# Reading a minibinder's interface with a DUF736 protein

The target, a DUF736 domain-containing protein from Caulobacterales: MSIIGHFRREGDGFTGRIATLGLDATLRLAPAHRVSAKGPDFIALVGDATEVGAAWKAGDTSGALLNIKLDDPTWAEPVNARLMAAEDGVFPLTWIRRSDPPERSAAPPPSD

The starting design, a 70-residue minibinder: DRYSDDMMKVIYFYFRIGVNRTRPLGMSDRDVEEFAREFVRVLERARSEDEAERGLRRLWREWYERPKSA

Co-folded model of the target and the binder:
Amino acid sequence: MSIIGHFRREGDGFTGRIATLGLDATLRLAPAHRVSAKGPDFIALVGDATEVGAAWKAGDTSGALLNIKLDDPTWAEPVNARLMAAEDGVFPLTWIRRSDPPERSAAPPPSD
Amino acid sequence: DRYSDDMMKVIYFYFRIGVNRTRPLGMSDRDVEEFAREFVRVLERARSEDEAERGLRRLWREWYERPKSA
């Protein structure tokens, strides 16, 4: 499990930074106006208006608050991540590796 | 041919982001309708959720790269 960013609450949403090889940016998670039950709860933005992703509230007991997908037409693959419960007001963003073995509770090679 | 609830969210995401990232580049209302038809075709042809997502991403990339001056 790799932490790729850290976020804080900002208004009704979140703001934070991601630093990866393909993305080093300040992101804002703004509340979305849902028109469908399948629509996202938040939109991920860079700058004022560039939509780079979306997030949905997690309904799981894993300690994740949001499941996040980021994508761009120039990328080979999307980025899937989870925004985790805060410690001292800071919400870690963890990258989800598609090929990782099943996790039990805290079995942390890249910590996991 | 049903998709999981999680995949339905991903499908909705790619429709929205495909339009929202491409419309400022010159996508007309007619283009949106054509995109929607092609979007549905990708979903109808896909044989797995992974194939569907890859197809939607490919469709998005194709539309993003389309000529915009009309």

The site spans target strands carrying Glu51, Trp56, Lys69 and Asp71, and loops around Lys38 and Pro73. The binder meets it with helices 1 and 3. Every structure and binding effect here is computed rather than measured.

Each trial alters the reference, meaning the best design so far, and only improvements are carried forward.

## Around the target's Asp71 and Asp72

If Y14E is made, would you expect a stronger or weaker binder?

Result: far weaker, by prediction. In helix 1, Tyr14 rests against the target's Lys69 and Asp71 and hydrogen-bonds to the latter. With glutamate, no reliable bound arrangement emerges, plausibly because the ring is gone and an acid faces an acid.

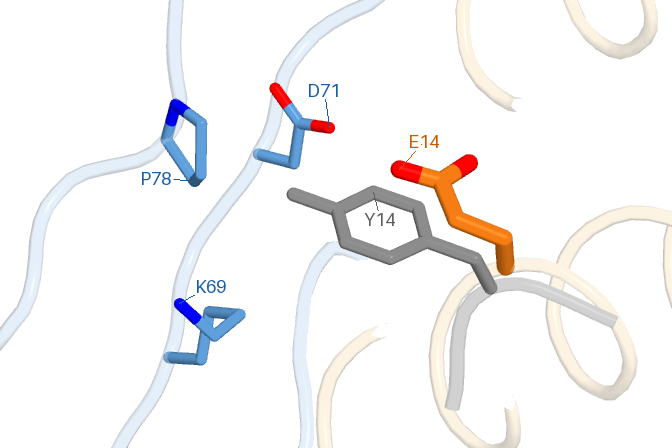
Y14E beside target Lys69, Asp71 and Pro78, with the old side chain gray, the new one orange and target residues blue. The close-ups each come from a single predicted structure, whose polar contacts are dashed; the text follows the consensus of the predictions, so the two can differ.

Claim: the D5E, R21K variant and the reference bind about equally. True or false?

Result: false; predicted binding is worse. Binder position 5 loses its salt bridge to target Lys38. Lys21 keeps arginine's hydrogen bond to the target's Glu51 backbone, but neither its Asp72 salt bridge nor its Thr50 contact. The binder's Ile17 also loses its packing. Either substitution could be responsible.

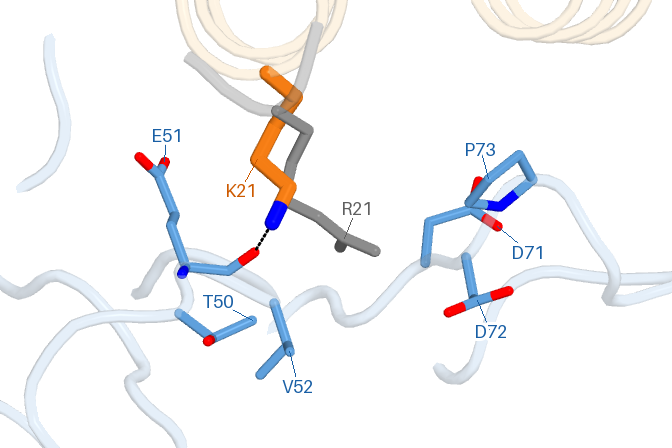
R21K with target Thr50, Glu51 and Asp72.

Can you tell whether K9R with W60Y is predicted to improve on the reference?

Result: no, they are roughly equal. Arg9, in helix 1, keeps contact with target Trp56 but leaves Lys38. Tyr60, in helix 3, still lies against target Asp71 and Pro73, giving up Asp72 and adding a hydrogen bond to the Asp71 backbone. Another aromatic ring apparently serves here.

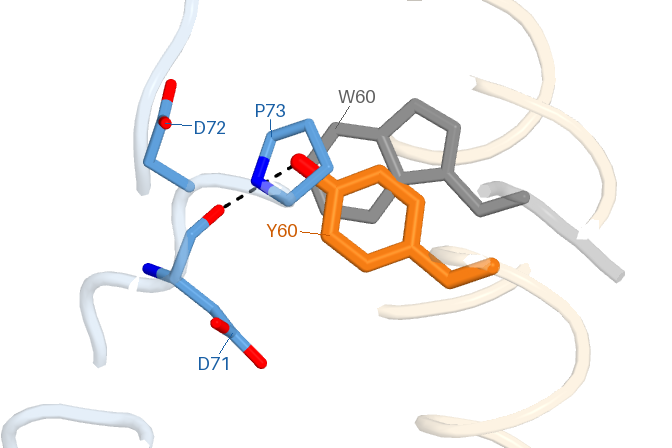
W60Y with target Asp71, Asp72 and Pro73.

If you try W60G, what outcome do you anticipate?

Result: a large predicted decline. Glycine removes the broad ring covering the target's Asp71, Asp72 and Pro73, and the complex can no longer be modelled with confidence. Lost packing and a more flexible helix are both likely causes.

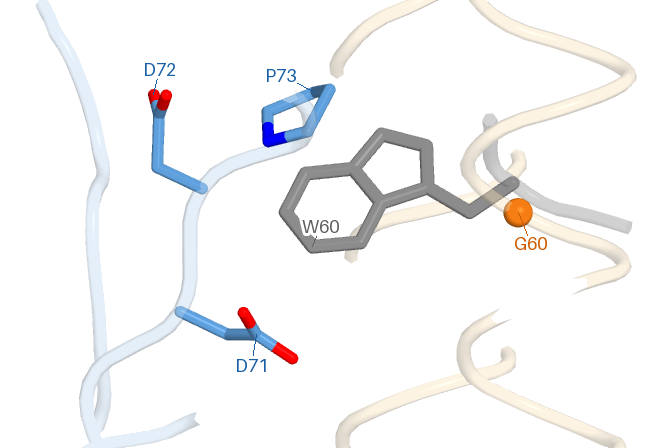
W60G with target Asp71, Asp72 and Pro73.

## The target's Lys38 loop

How would you characterise the impact of D5S on the bound state?

Result: its computed stability is about the same. Near the start of helix 1, Asp5 forms a salt bridge with target Lys38, which serine only grazes. That charge pair seems dispensable.

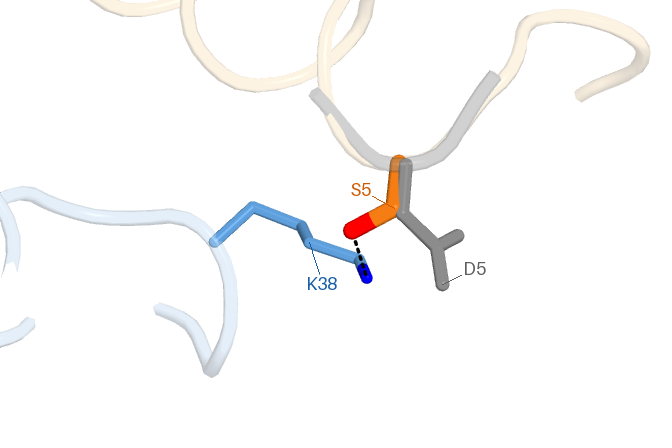
D5S with target Lys38.

If Y12F is made, would you call the design stronger or weaker?

Result: neither; predicted binding is comparable. Without its hydroxyl, this helix 1 ring keeps contact with target Ser36 and Lys38 but loses Gly39 and Pro40. The ring alone appears sufficient, although contacts elsewhere also shift.

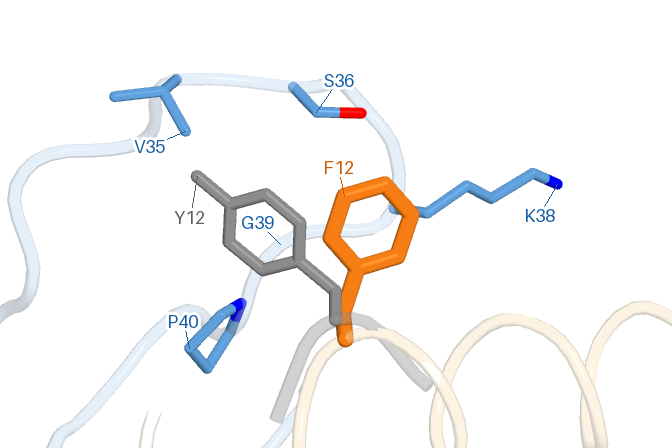
Y12F with target Ser36, Lys38, Gly39 and Pro40.

## From the target's Lys69 to Pro78

True or false: the Y64R variant binds about as well as the reference?

Result: false; it is predicted to bind worse. Both side chains reach from helix 3 to target Pro73, so the contacts do not explain the difference. Perhaps an aromatic face suits proline better than a flexible, charged chain does.

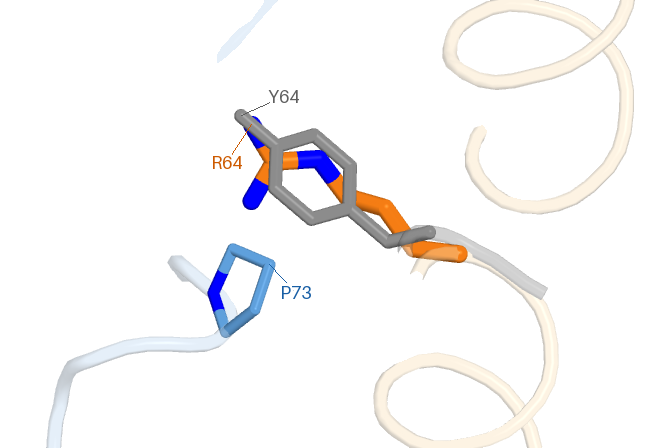
Y64R with target Pro73.

Would you say V10F with R16K is an improvement on the reference?

Result: no, a large predicted step backward. In helix 1, Val10 nestles against target Lys69, while Arg16 has no lasting partner. The variant cannot be placed reliably on the target. Phenylalanine may be too bulky, but neither substitution is tested alone.

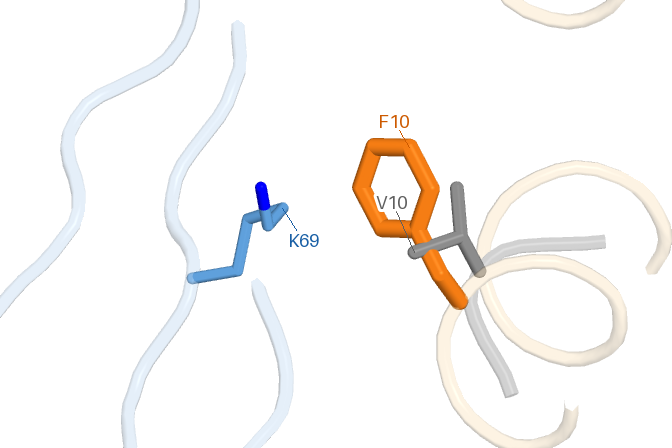
V10F with target Lys69.

What do you anticipate for binding if you try E53L?

Result: a predicted decline. Glu53, in helix 3, forms a salt bridge with target Lys69, whereas uncharged leucine finds no persistent contact. This charge pair appears to contribute.

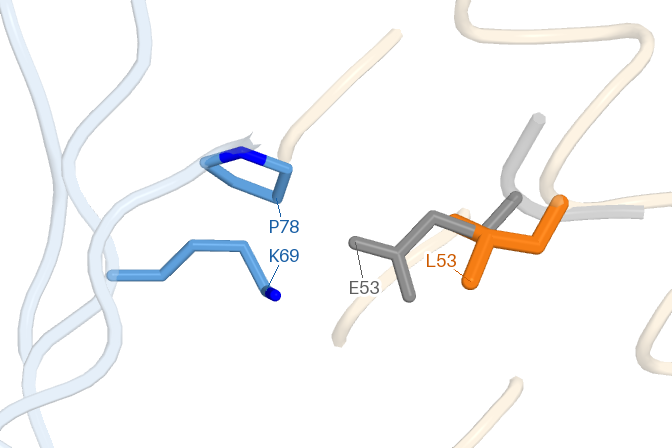
E53L with target Lys69 and Pro78.

What do Y14L and R57A together do to the bound state?

Result: the modelled complex is greatly destabilised. The binder's Tyr14 hydrogen-bonds to target Asp71. Its Arg57 forms a salt bridge with that same acid and hydrogen-bonds to the target backbone at Trp75 and Ala76. Leucine and alanine side chains can do none of this, and no convincing binding mode remains. Their shares of the loss cannot be separated.

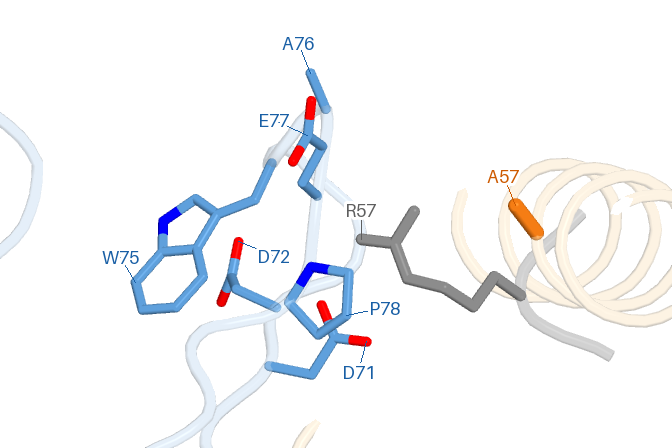
R57A laid onto the earlier design's pose, with target Asp71, Trp75, Ala76, Glu77 and Pro78.

## The binder's body and the target's Glu51 strand

If E34R is made, is the binder stronger or weaker?

Result: stronger, by prediction, and E34R joins the reference. Neither side chain at this helix 2 position holds onto the target, so direct contacts offer no explanation. Added positive charge might suit the acidic site from a distance.

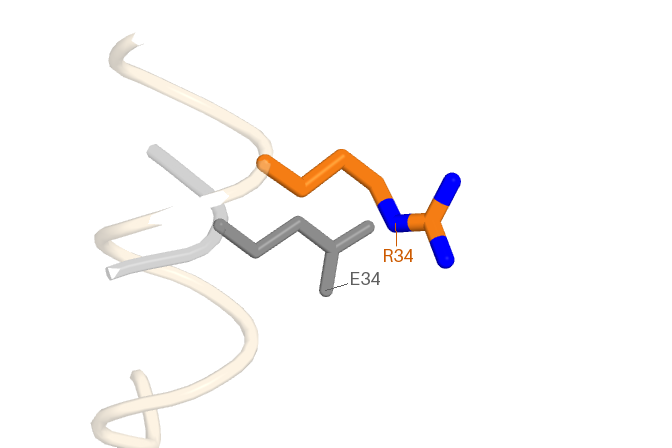
E34R, with no target residue near enough to draw.

Claim: I17R leaves binding about equal to the new reference. True or false?

Result: false; computed binding is worse. Ile17, in helix 1, fits against target Glu51 and Val52. Arginine gains a salt bridge to Glu51 and a hydrogen bond to the target's Asp71 backbone, but leaves Val52, while the binder's Val10 and Tyr14 lose target Lys69. The new polar bonds seemingly fail to repay the lost packing.

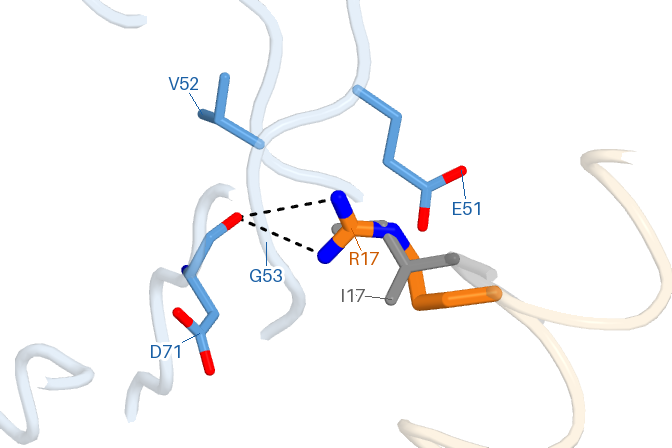
I17R with target Glu51, Val52, Gly53 and Asp71.

Is G18S with P67L predicted to improve on the reference?

Result: yes, by a large margin, and both are carried forward. Neither position, in helices 1 and 3 respectively, steadily touches the target before or after, though the binder's Arg61 gains contact with target Thr74. Glycine and proline both tend to disrupt helices, so replacing them may steady the binder. Neither substitution can be credited alone.

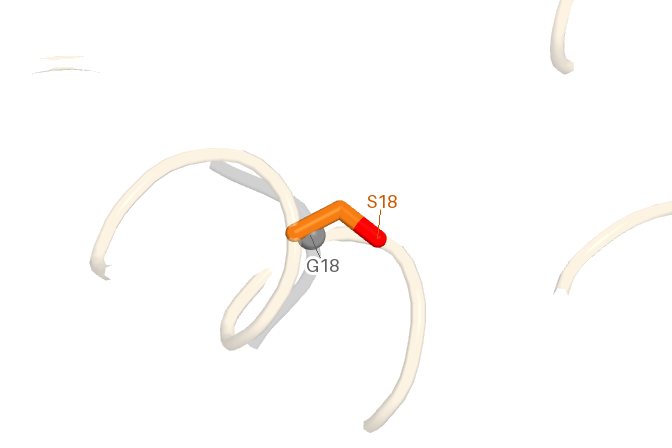
G18S, with no target residue near enough to draw.

Suppose you try R41E: what outcome do you expect?

Result: essentially no predicted change. This helix 2 position has no lasting target contact with either charge, which cautions against reading E34R as a general reward for positive charge.

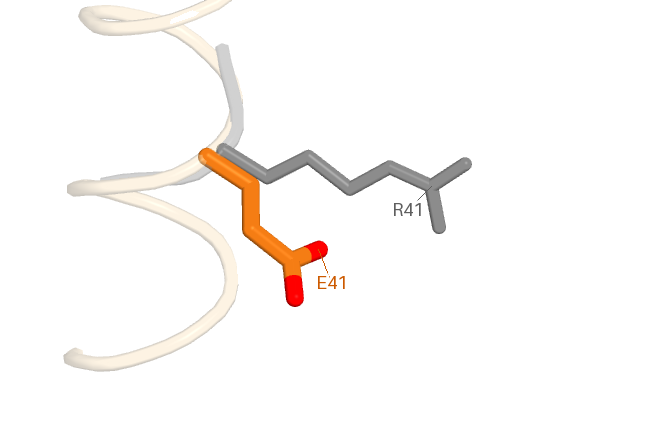
R41E, with no target residue near enough to draw.

How would you describe the effect of I17H on the bound state?

Result: it is greatly destabilised in the prediction. Histidine keeps contact with target Glu51 and Val52 and hydrogen-bonds to the Asp71 backbone. However, the binder's Asn20 loses its hydrogen bond to target Glu51, and its Arg61 leaves target Thr74. A polar ring may fit here only at a cost to other contacts.

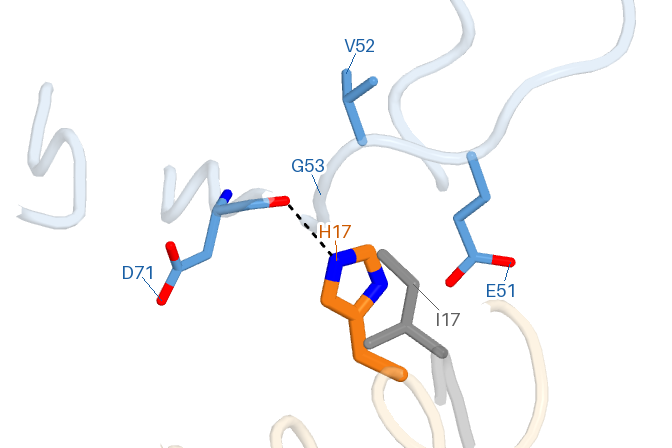
I17H with target Glu51, Val52, Gly53 and Asp71.

With I17E and R21N together, would you call the binder stronger or weaker?

Result: far weaker, as modelled. The binder's Glu17 puts negative charge beside target Glu51. Its Asn21 merely brushes target Pro73, giving up arginine's links to Thr50, Glu51 and Asp72, and the binder shifts on the target. Repulsion and lost reach may both contribute.

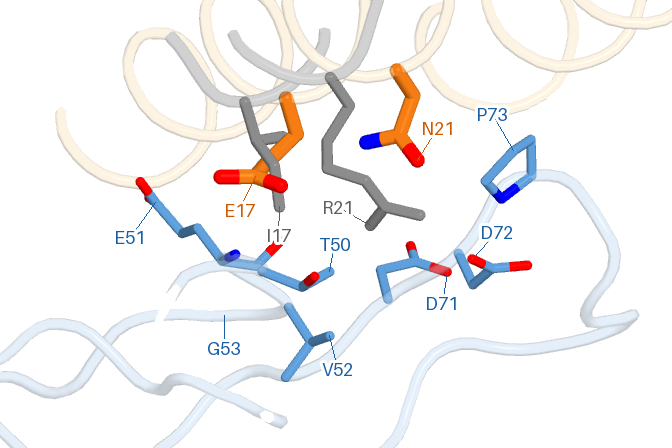
R21N and I17E with target Thr50, Glu51, Val52, Asp72 and Pro73.

## The interface as a whole

The best design carries G18S, E34R and P67L, and is predicted to bind far better than the start, with a confidently modelled interface: DRYSDDMMKVIYFYFRISVNRTRPLGMSDRDVERFAREFVRVLERARSEDEAERGLRRLWREWYERLKSA

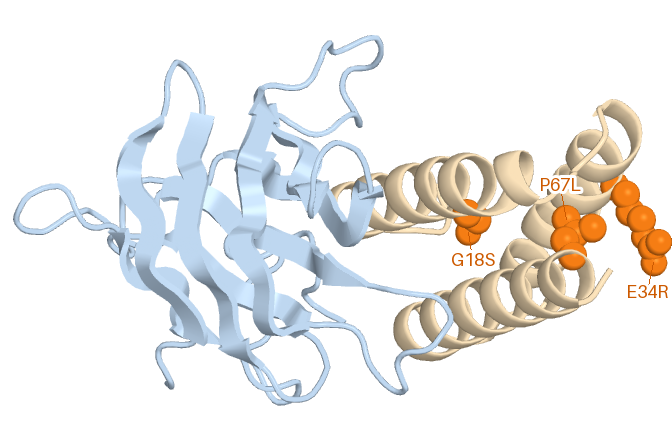
The final complex, with the target pale blue, the binder pale orange and side chains that differ from the start as orange spheres.

What does this target want? The predictions favor a binder with Tyr14 against target Asp71, aromatic rings at positions 60 and 64 against target Pro73, and an acid at 53 facing target Lys69. At binder position 17, they prefer nonpolar isoleucine to every polar replacement tried. They also support keeping the binder's compact Val10 and long, charged Arg21 and Arg57, though only through paired substitutions.

Serine at binder position 5 and phenylalanine at 12 are tolerated, while the predicted gains come from outside the contact surface: Arg34, and Ser18 together with Leu67. The predictions disfavor stripping away the interface's aromatic rings, placing acids beside the target's Glu51 or Asp71, and trading existing contacts for an extra polar bond at binder position 17.